# Tuning a nanobody against an HxlR-type helix-turn-helix protein

An aspartate at the start of a helix sits in the middle of this binding site, with two more aspartates on one side and a short strand and a proline-bearing loop on the other. The target is an HTH hxlR-type domain-containing protein from Limosilactobacillus, and the binder is a nanobody (VHH).

Target sequence: MTEKKDECGVKYTLDVLEDRWQPRIIFWLGFRPFTIEELHQLLPDLTDVALNEEITSLQKLRIVNPVVDEENKYSLTDDGNDLRNMVLIMSVWGRQQMDDSANRVSTQIIEPEKDASMSELIKYNEKLNEYM

Starting nanobody: QVQLVESGGGLVQPGGSLRLSCAASGFDFDIYQMNWVRQPPGKGLEWVSAIGTSGRRIYYADSVEGRFTIIRDNDKKMVYLQMTSLKTEDTAVYYCARVYGYFNPGPTSYIVPEGQGTQVTVSS

In silico complex, binder last:
């Protein structure tokens, strides 16, 4: 195999984030732990097979871990939480560039309340779509 | 039921040492970042130190860096704060606290204590 030429940390990070769904999965798992079933409700356009493949990939990258003694439940690692913070910053910066007006109004992603119900989190996706 | 039980406080002279302990139960300790915060007499909460889920990421407030060491033991579900070179300004009730997710350490961090805390008094 040809040796990879991309030797810088930025390129590595961009390759990790290249997948359309991984930023969304990372966003949600840093809000709180979720089961695969809950994640599927938050990402209804993603098939169960694809969602499991995305989670497996993030585990191999040490971005997520299964929660001990809880079936199909996942949380972010410390590295995953750092990556999530970078995703949030990238999302806001990108949204501001895309607005490209004198009235750049996007300044931060306002997350749901910590005690929000699943139905409230699902509704929140409409807001999240503006950023990722 | 979530419990965080702080212990190990006491009365010491300036320059002395203490080791605080925090015993955790009732929640998945391994997935939480753990923090020490303190409340000096007549003041609000002040952030002291944090340690990531694996123990690799460690942070200290400027006022304690070089004097305090935070340690976690995930097998025993314990957090410790080893304090040395204690000053009268370190007098406070010390609490451990858990945080899920990203933590940006600094004096503006806001954490709600869940335990009763342990009193540290540094005086001549």
């Amino acid at each position: 195999m040809t040796e990879k030429k991309d030797e810088c940390g930025v390129k590595y990070t961009l390759d990790v984030l290249e997948d359309r769904w991984q930023p969304r999965i990372i966003f949600w798992l840093g809000f709180r732990p979720f089961t695969i079933e809950e994640l599927h409700q938050l990402l209804p356009d993603l098939t169960d097979v694809a969602l499991n493949e995305e989670i497996t990939s993030l585990q191999k990258l040490r971005i997520v871990n299964p929660v001990v003694d809880e079936e199909n439940k996942y949380s972010l690692t410390d590295d995953g939480n750092d990556l999530r913070n970078m995703v949030l910053i990238m999302s806001v910066w990108g949204r501001q560039q895309m607005d490209d007006s004198a009235n750049r109004v996007s300044t931060q992603i306002i997350e749901p309340e910590k005690d929000a119900s699943m139905s409230e989190l699902i509704k929140y996706n409409e807001k999240l779509n503006e950023y990722m | 039921q979530v419990q965080l039980v702080e212990s190990g406080g006491g009365l010491v002279q300036p320059g002395g040492s203490l080791r605080l302990s925090c015993a955790a139960s009732g929640f998945d300790f391994d997935i939480y970042q753990m923090n020490w915060v303190r409340q000096p007499p007549g003041k609000g909460l002040e952030w002291v130190s944090a340690i990531g889920t694996s123990g690799r990421r460690i942070y200290y407030a400027d006022s304690v860096e070089g004097r305090f060491t935070i340690i976690r033991d995930n097998d025993k579900k314990m957090v410790y704060l080893q304090m040395t070179s204690l000053k009268t300004e370190d007098t406070a009730v010390y609490y451990c606290a858990r945080v899920y997710g990203y933590f940006n350490p600094g004096p503006t961090s806001y954490i709600v204590p869940e335990g009763q805390g342990t009193q540290v008094t540094v005086s001549s």

Numbering runs sequentially along each chain and follows no antibody scheme. Every structure here is predicted, and every effect on binding is a computed judgement of that structure, with nothing measured.

At the start, the binder's Thr53 hydrogen-bonds to target Asp78, and its Arg57 forms salt bridges with target Asp79 and Asp82. Binder Tyr100 lies against the target's Gly30 to Pro33 stretch, with binder Ile31 and Tyr102 adding further packing. Each round makes one or two swaps in the baseline, the best design so far.

## Round 1

What happens when the binder's Thr53 is changed to Gln? The predicted effect is positive, and this variant becomes the baseline.

Threonine, in the CDR2 loop, engages only target Asp78. Glutamine gives up the side-chain hydrogen bond there but keeps the backbone bond and the packing. It also rests against target Thr77 and hydrogen-bonds to the backbone of target Leu76. Its extra length probably brings a polar tip to a partner that threonine cannot reach.

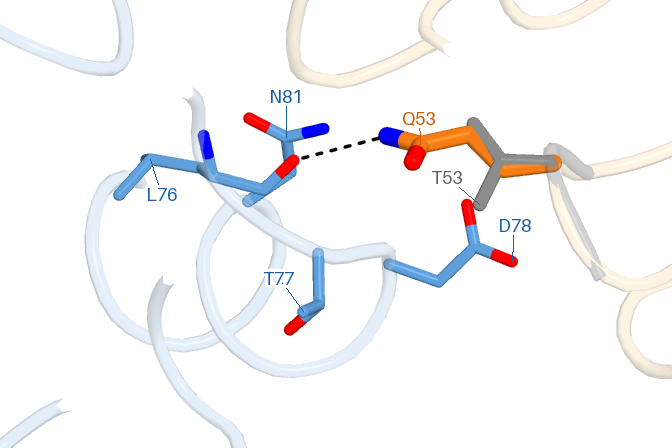
Thr53 to Gln, with the old side chain gray, the new one orange, and target Leu76, Thr77, Asp78 and Asn81 blue. Dashes in these pictures mark polar contacts in a single prediction; the text goes by what most predictions agree on, which may be fewer bonds.

## Round 2

How does the binder fare with Gln53 to Met and Ser54 to Thr? It is expected to be a far weaker binder, so the baseline stays.

No reliable bound arrangement emerges. Methionine lacks the amide that bonds to target Leu76, while threonine adds a branch where serine only grazes target Asp78. Either could be responsible.

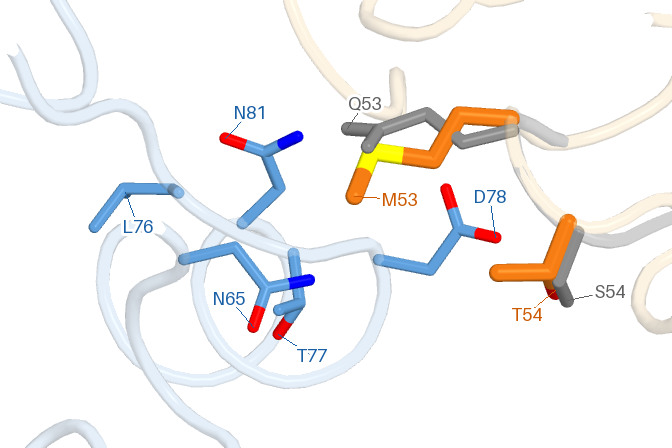
Gln53 to Met and Ser54 to Thr, near target Leu76, Thr77 and Asp78.

## Round 3

What about Arg57 to Gln together with Tyr100 to Leu in the binder? The pair is expected to hurt badly and is dropped.

The variant cannot be placed on the target with confidence. Glutamine has no charge to pair with target Asp79 and Asp82. Leucine, in CDR3, lacks both the ring that covers target Gly30 to Pro33 and the hydroxyl that bonds to the backbone of target Leu29. The two losses cannot be weighed separately.

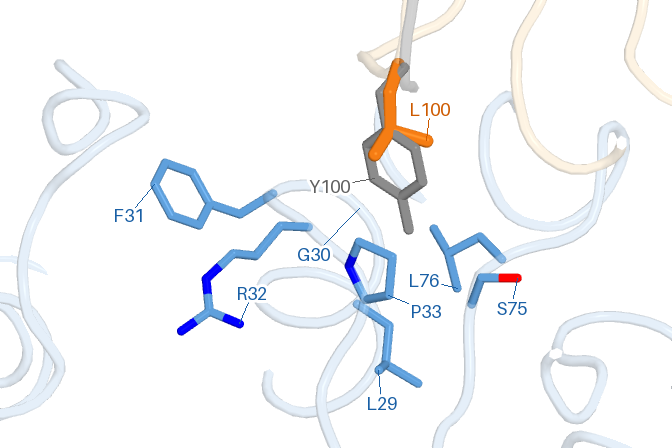
Tyr100 to Leu, beside target Leu29 to Pro33, Ser75 and Leu76.

## Round 4

What does the binder swap Arg57 to Phe do alone? Its predicted effect is strongly negative, and arginine stays.

Phenylalanine still touches target Asp78, but the salt bridges to target Asp79 and Asp82 vanish. New contacts appear, including a salt bridge from binder Arg56 to target Asp79, without making up the difference. This acidic patch seems to favor a positive charge at position 57.

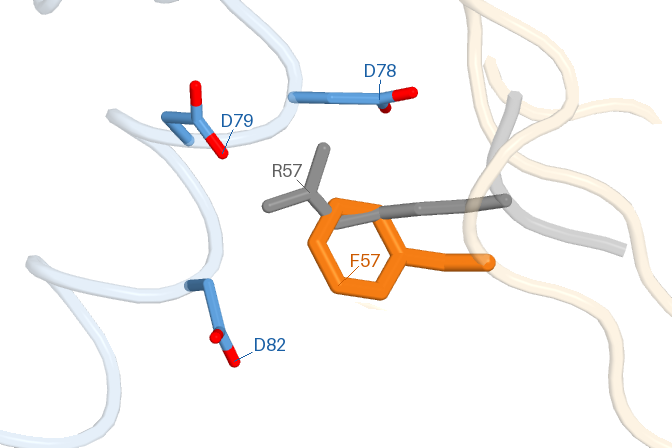
Arg57 to Phe, with target Asp78, Asp79 and Asp82.

## Round 5

Where do Asp28 to Ser and Arg56 to Lys take the binder? The result is expected to be a stronger binder, and both swaps join the baseline.

Binder Asp28, in CDR1, sits close to target Glu70, one negative charge beside another. Neutral serine just brushes target Val67 and Glu70. Neither residue at binder position 56 holds a steady contact, so relief of repulsion is the likelier explanation, though neither swap is tested alone.

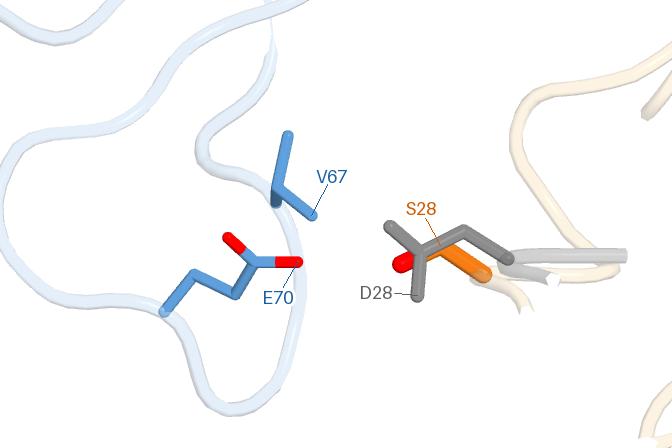
Asp28 to Ser, near target Val67 and Glu70.

## Round 6

What follows from Gln53 to Phe plus Tyr102 to Asn in the binder? A much weaker binder is expected, and neither swap is kept.

The position of the nanobody becomes uncertain. Phenylalanine cannot make glutamine's hydrogen bond to target Leu76, and asparagine offers less surface than tyrosine to target Asn81, Asp82 and Asn85. Both changes may contribute.

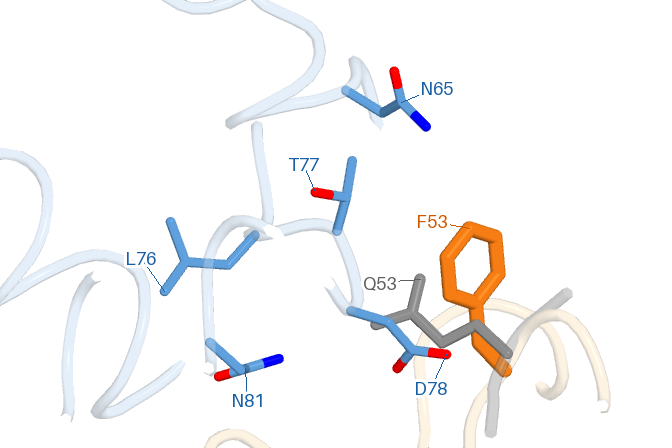
Gln53 to Phe, among target Asn65, Leu76, Thr77 and Asp78.

## Round 7

How do the binder swaps Gln53 to Lys and Tyr110 to Gly work out? Their predicted effect is sharply negative, leaving the baseline unchanged.

No dependable complex is predicted, although lysine might seem a match for target Asp78. It may be a poor substitute for the amide at the target backbone. Binder Tyr110 has no lasting target contact, but glycine there could loosen CDR3.

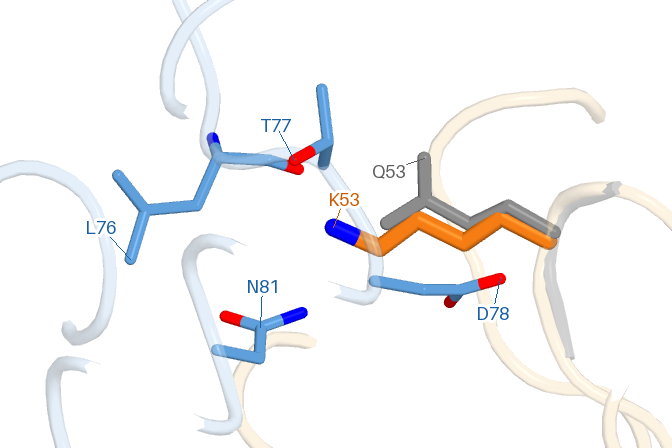
Gln53 to Lys, with target Leu76, Thr77, Asp78 and Asn81.

## Round 8

What if the binder's only swap is Gln53 to Arg? This is expected to hurt greatly, so glutamine remains.

One swap is enough to leave the binding mode unresolved. Arginine offers hydrogen bonds and a charge opposite to that of target Asp78, but it may be too large to fit beside target Leu76 and Thr77.

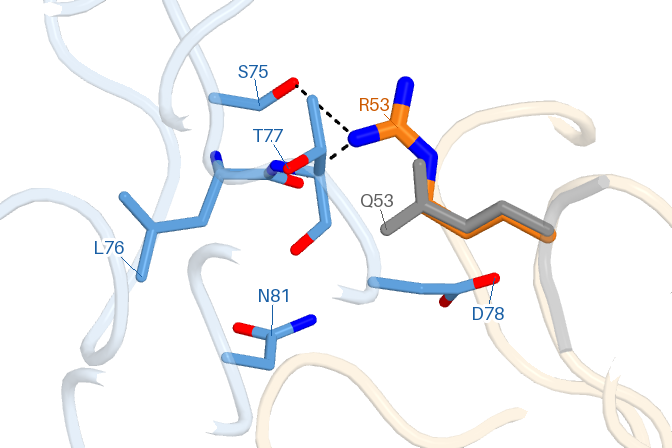
Gln53 to Arg, beside target Ser75 to Asp78 and Asn81.

## Round 9

How does the binder respond to Gly52 to Arg with Tyr100 to Phe? It is expected to bind far more weakly, and the pair is set aside.

With no trustworthy placement, the cause is open. Glycine skims target Asp78, where arginine may find too little room. Phenylalanine keeps the ring but loses the hydroxyl that bonds to target Leu29.

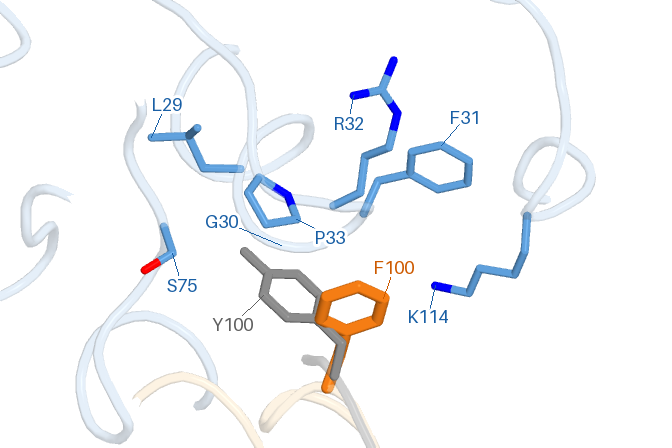
Tyr100 to Phe, near target Leu29 to Pro33 and Ser75.

## Round 10

What comes of pairing Gln53 to Arg with Val112 to Thr in the binder? The predicted effect is heavily negative, and the baseline holds.

As in round 8, no convincing complex forms. Binder Val112 makes no steady contact with the target, and changing it does not rescue the arginine variant.

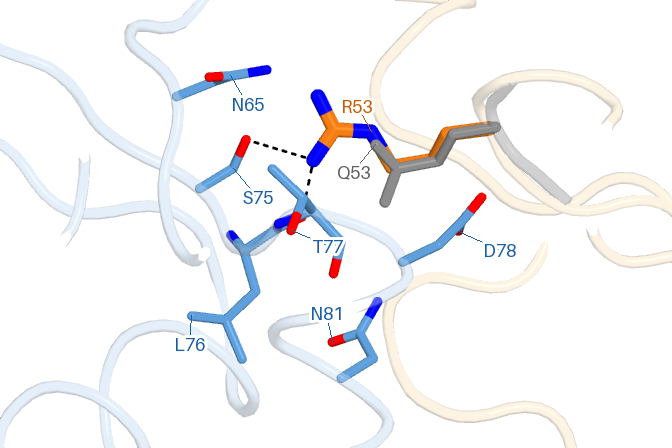
Gln53 to Arg, with target Asn65, Leu76, Thr77 and Asp78.

## Round 11

What do Gly52 to Phe and Tyr102 to His do for the binder? Together they are expected to hurt severely, and neither is carried forward.

The prediction finds no settled way to dock. A ring in place of glycine may crowd target Asp78, though histidine could also alter the packing against target Asn81, Asp82 and Asn85.

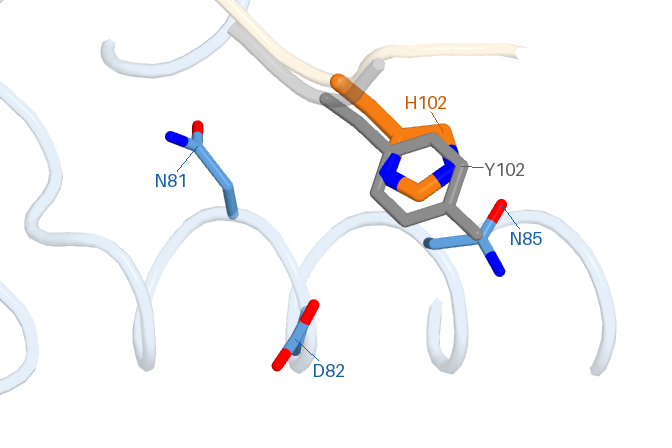
Tyr102 to His, against target Asn81, Asp82 and Asn85.

## Round 12

What is the effect of the single binder swap Tyr102 to Ser? Predicted binding is about the same, and the baseline keeps tyrosine.

Serine stops packing against target Asp82 and Asn85, but still touches target Asn81 and gains a hydrogen bond to Asn85. Elsewhere, binder Tyr100 gains a bond to the target's Leu76 backbone, while binder Arg57 loses one to the target's Asp78 backbone. The trades apparently balance, suggesting that a ring is optional here.

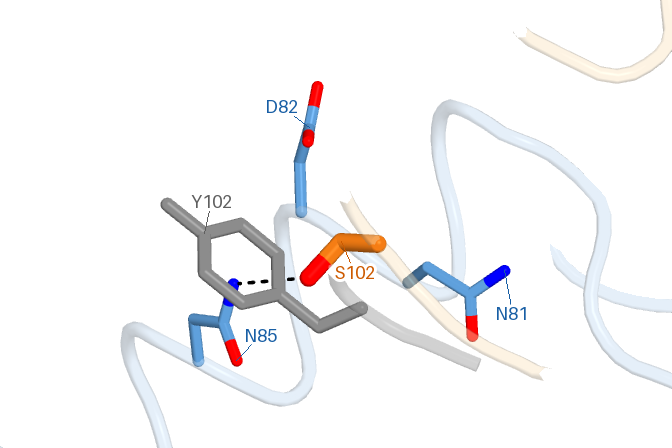
Tyr102 to Ser, with target Asn81, Asp82 and Asn85.

## Round 13

How do Ile31 to Tyr and Tyr102 to Trp affect the binder? The variant is expected to be a much weaker binder and is discarded.

Its placement is unreliable. Both swaps add bulk, one where isoleucine meets target Ser75 and the other along the target helix bearing Asn81. Crowding at either spot is plausible.

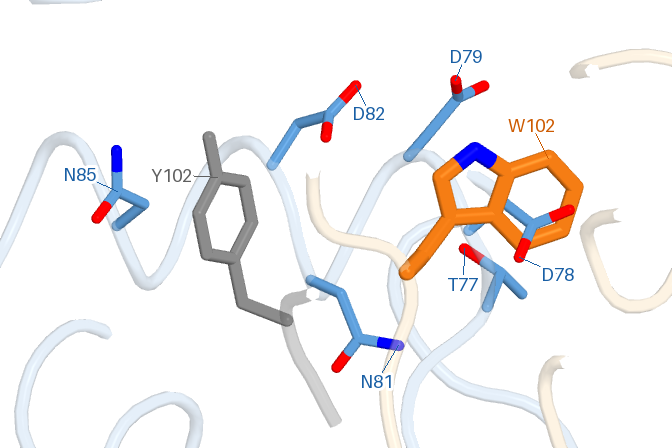
Tyr102 to Trp, near target Asp78, Asn81, Asp82 and Asn85.

## Round 14

What does Gln53 to Tyr alone do to the binder? The predicted effect is large and negative, so the baseline stands.

No bound arrangement is well supported. Tyrosine can hydrogen-bond, but its rigid ring probably cannot follow glutamine's path to the backbone of target Leu76.

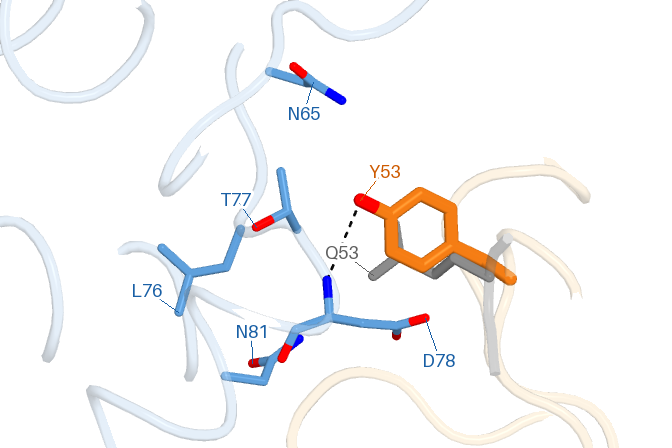
Gln53 to Tyr, among target Asn65, Leu76, Thr77 and Asp78.

## Round 15

What happens with Gln33 to Thr and Gly52 to Ser in the binder? The pair is expected to help, and both swaps are kept.

Both old residues only graze target Asp78. Threonine withdraws from it, while serine hydrogen-bonds to it, as binder Ser54 now does too. Binder Lys56 takes over the salt bridge to target Asp79 from binder Arg57, which also lets go of Asp78. A small hydroxyl plausibly suits the carboxylate, but the credit cannot be divided between the swaps.

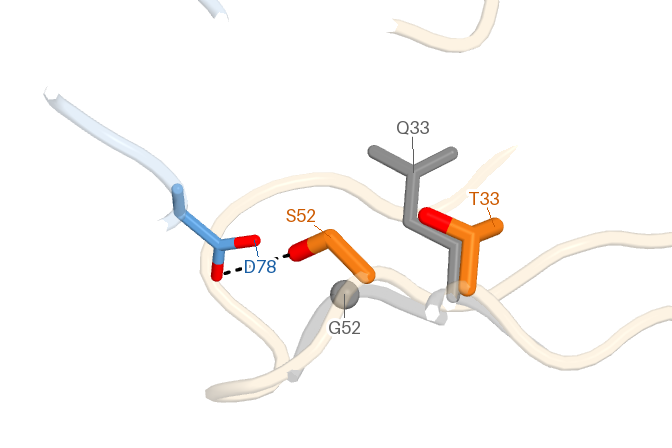
Gly52 to Ser and Gln33 to Thr, beside target Asp78.

## The best design

The round 15 variant ranks highest and is expected to be a far stronger binder than the start. It carries Asp28 to Ser, Gln33 to Thr, Gly52 to Ser, Thr53 to Gln and Arg56 to Lys, and its interface is predicted with confidence.

Final sequence: QVQLVESGGGLVQPGGSLRLSCAASGFSFDIYTMNWVRQPPGKGLEWVSAISQSGKRIYYADSVEGRFTIIRDNDKKMVYLQMTSLKTEDTAVYYCARVYGYFNPGPTSYIVPEGQGTQVTVSS

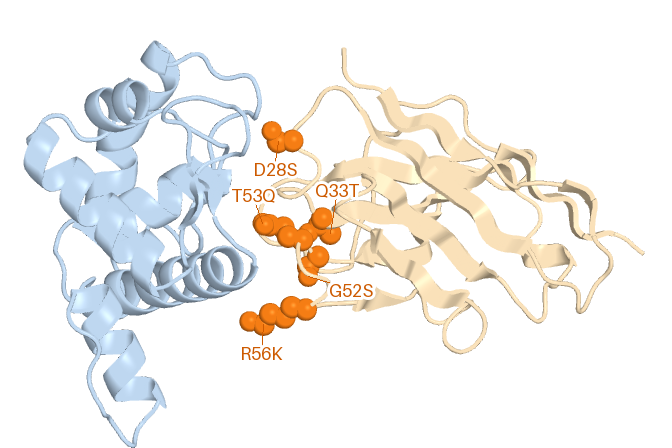
The final complex, with the target pale blue, the binder pale orange and side chains that differ from the start as orange spheres.

## What this target wants

The predictions favor surrounding target Asp78 with hydrogen bonds from neutral, polar binder residues: serines at 52 and 54, and glutamine at 53, which also reaches the target's Leu76 backbone. Positive charge is favored at binder positions 56 and 57, facing target Asp79 and Asp82. A neutral serine at binder position 28 suits target Glu70, hydrogen-bonding to it in the final model.

Every confidently placed design keeps binder Tyr100, against target Leu29 to Pro33, and binder Ile31, by target Ser75, although neither is varied alone. Binder position 102 accepts tyrosine or serine.

In the binder, the predictions argue against arginine or tyrosine at 53 and phenylalanine at 57. On the weaker evidence of paired swaps, they also disfavor bulk at 52 and a negative charge at 28.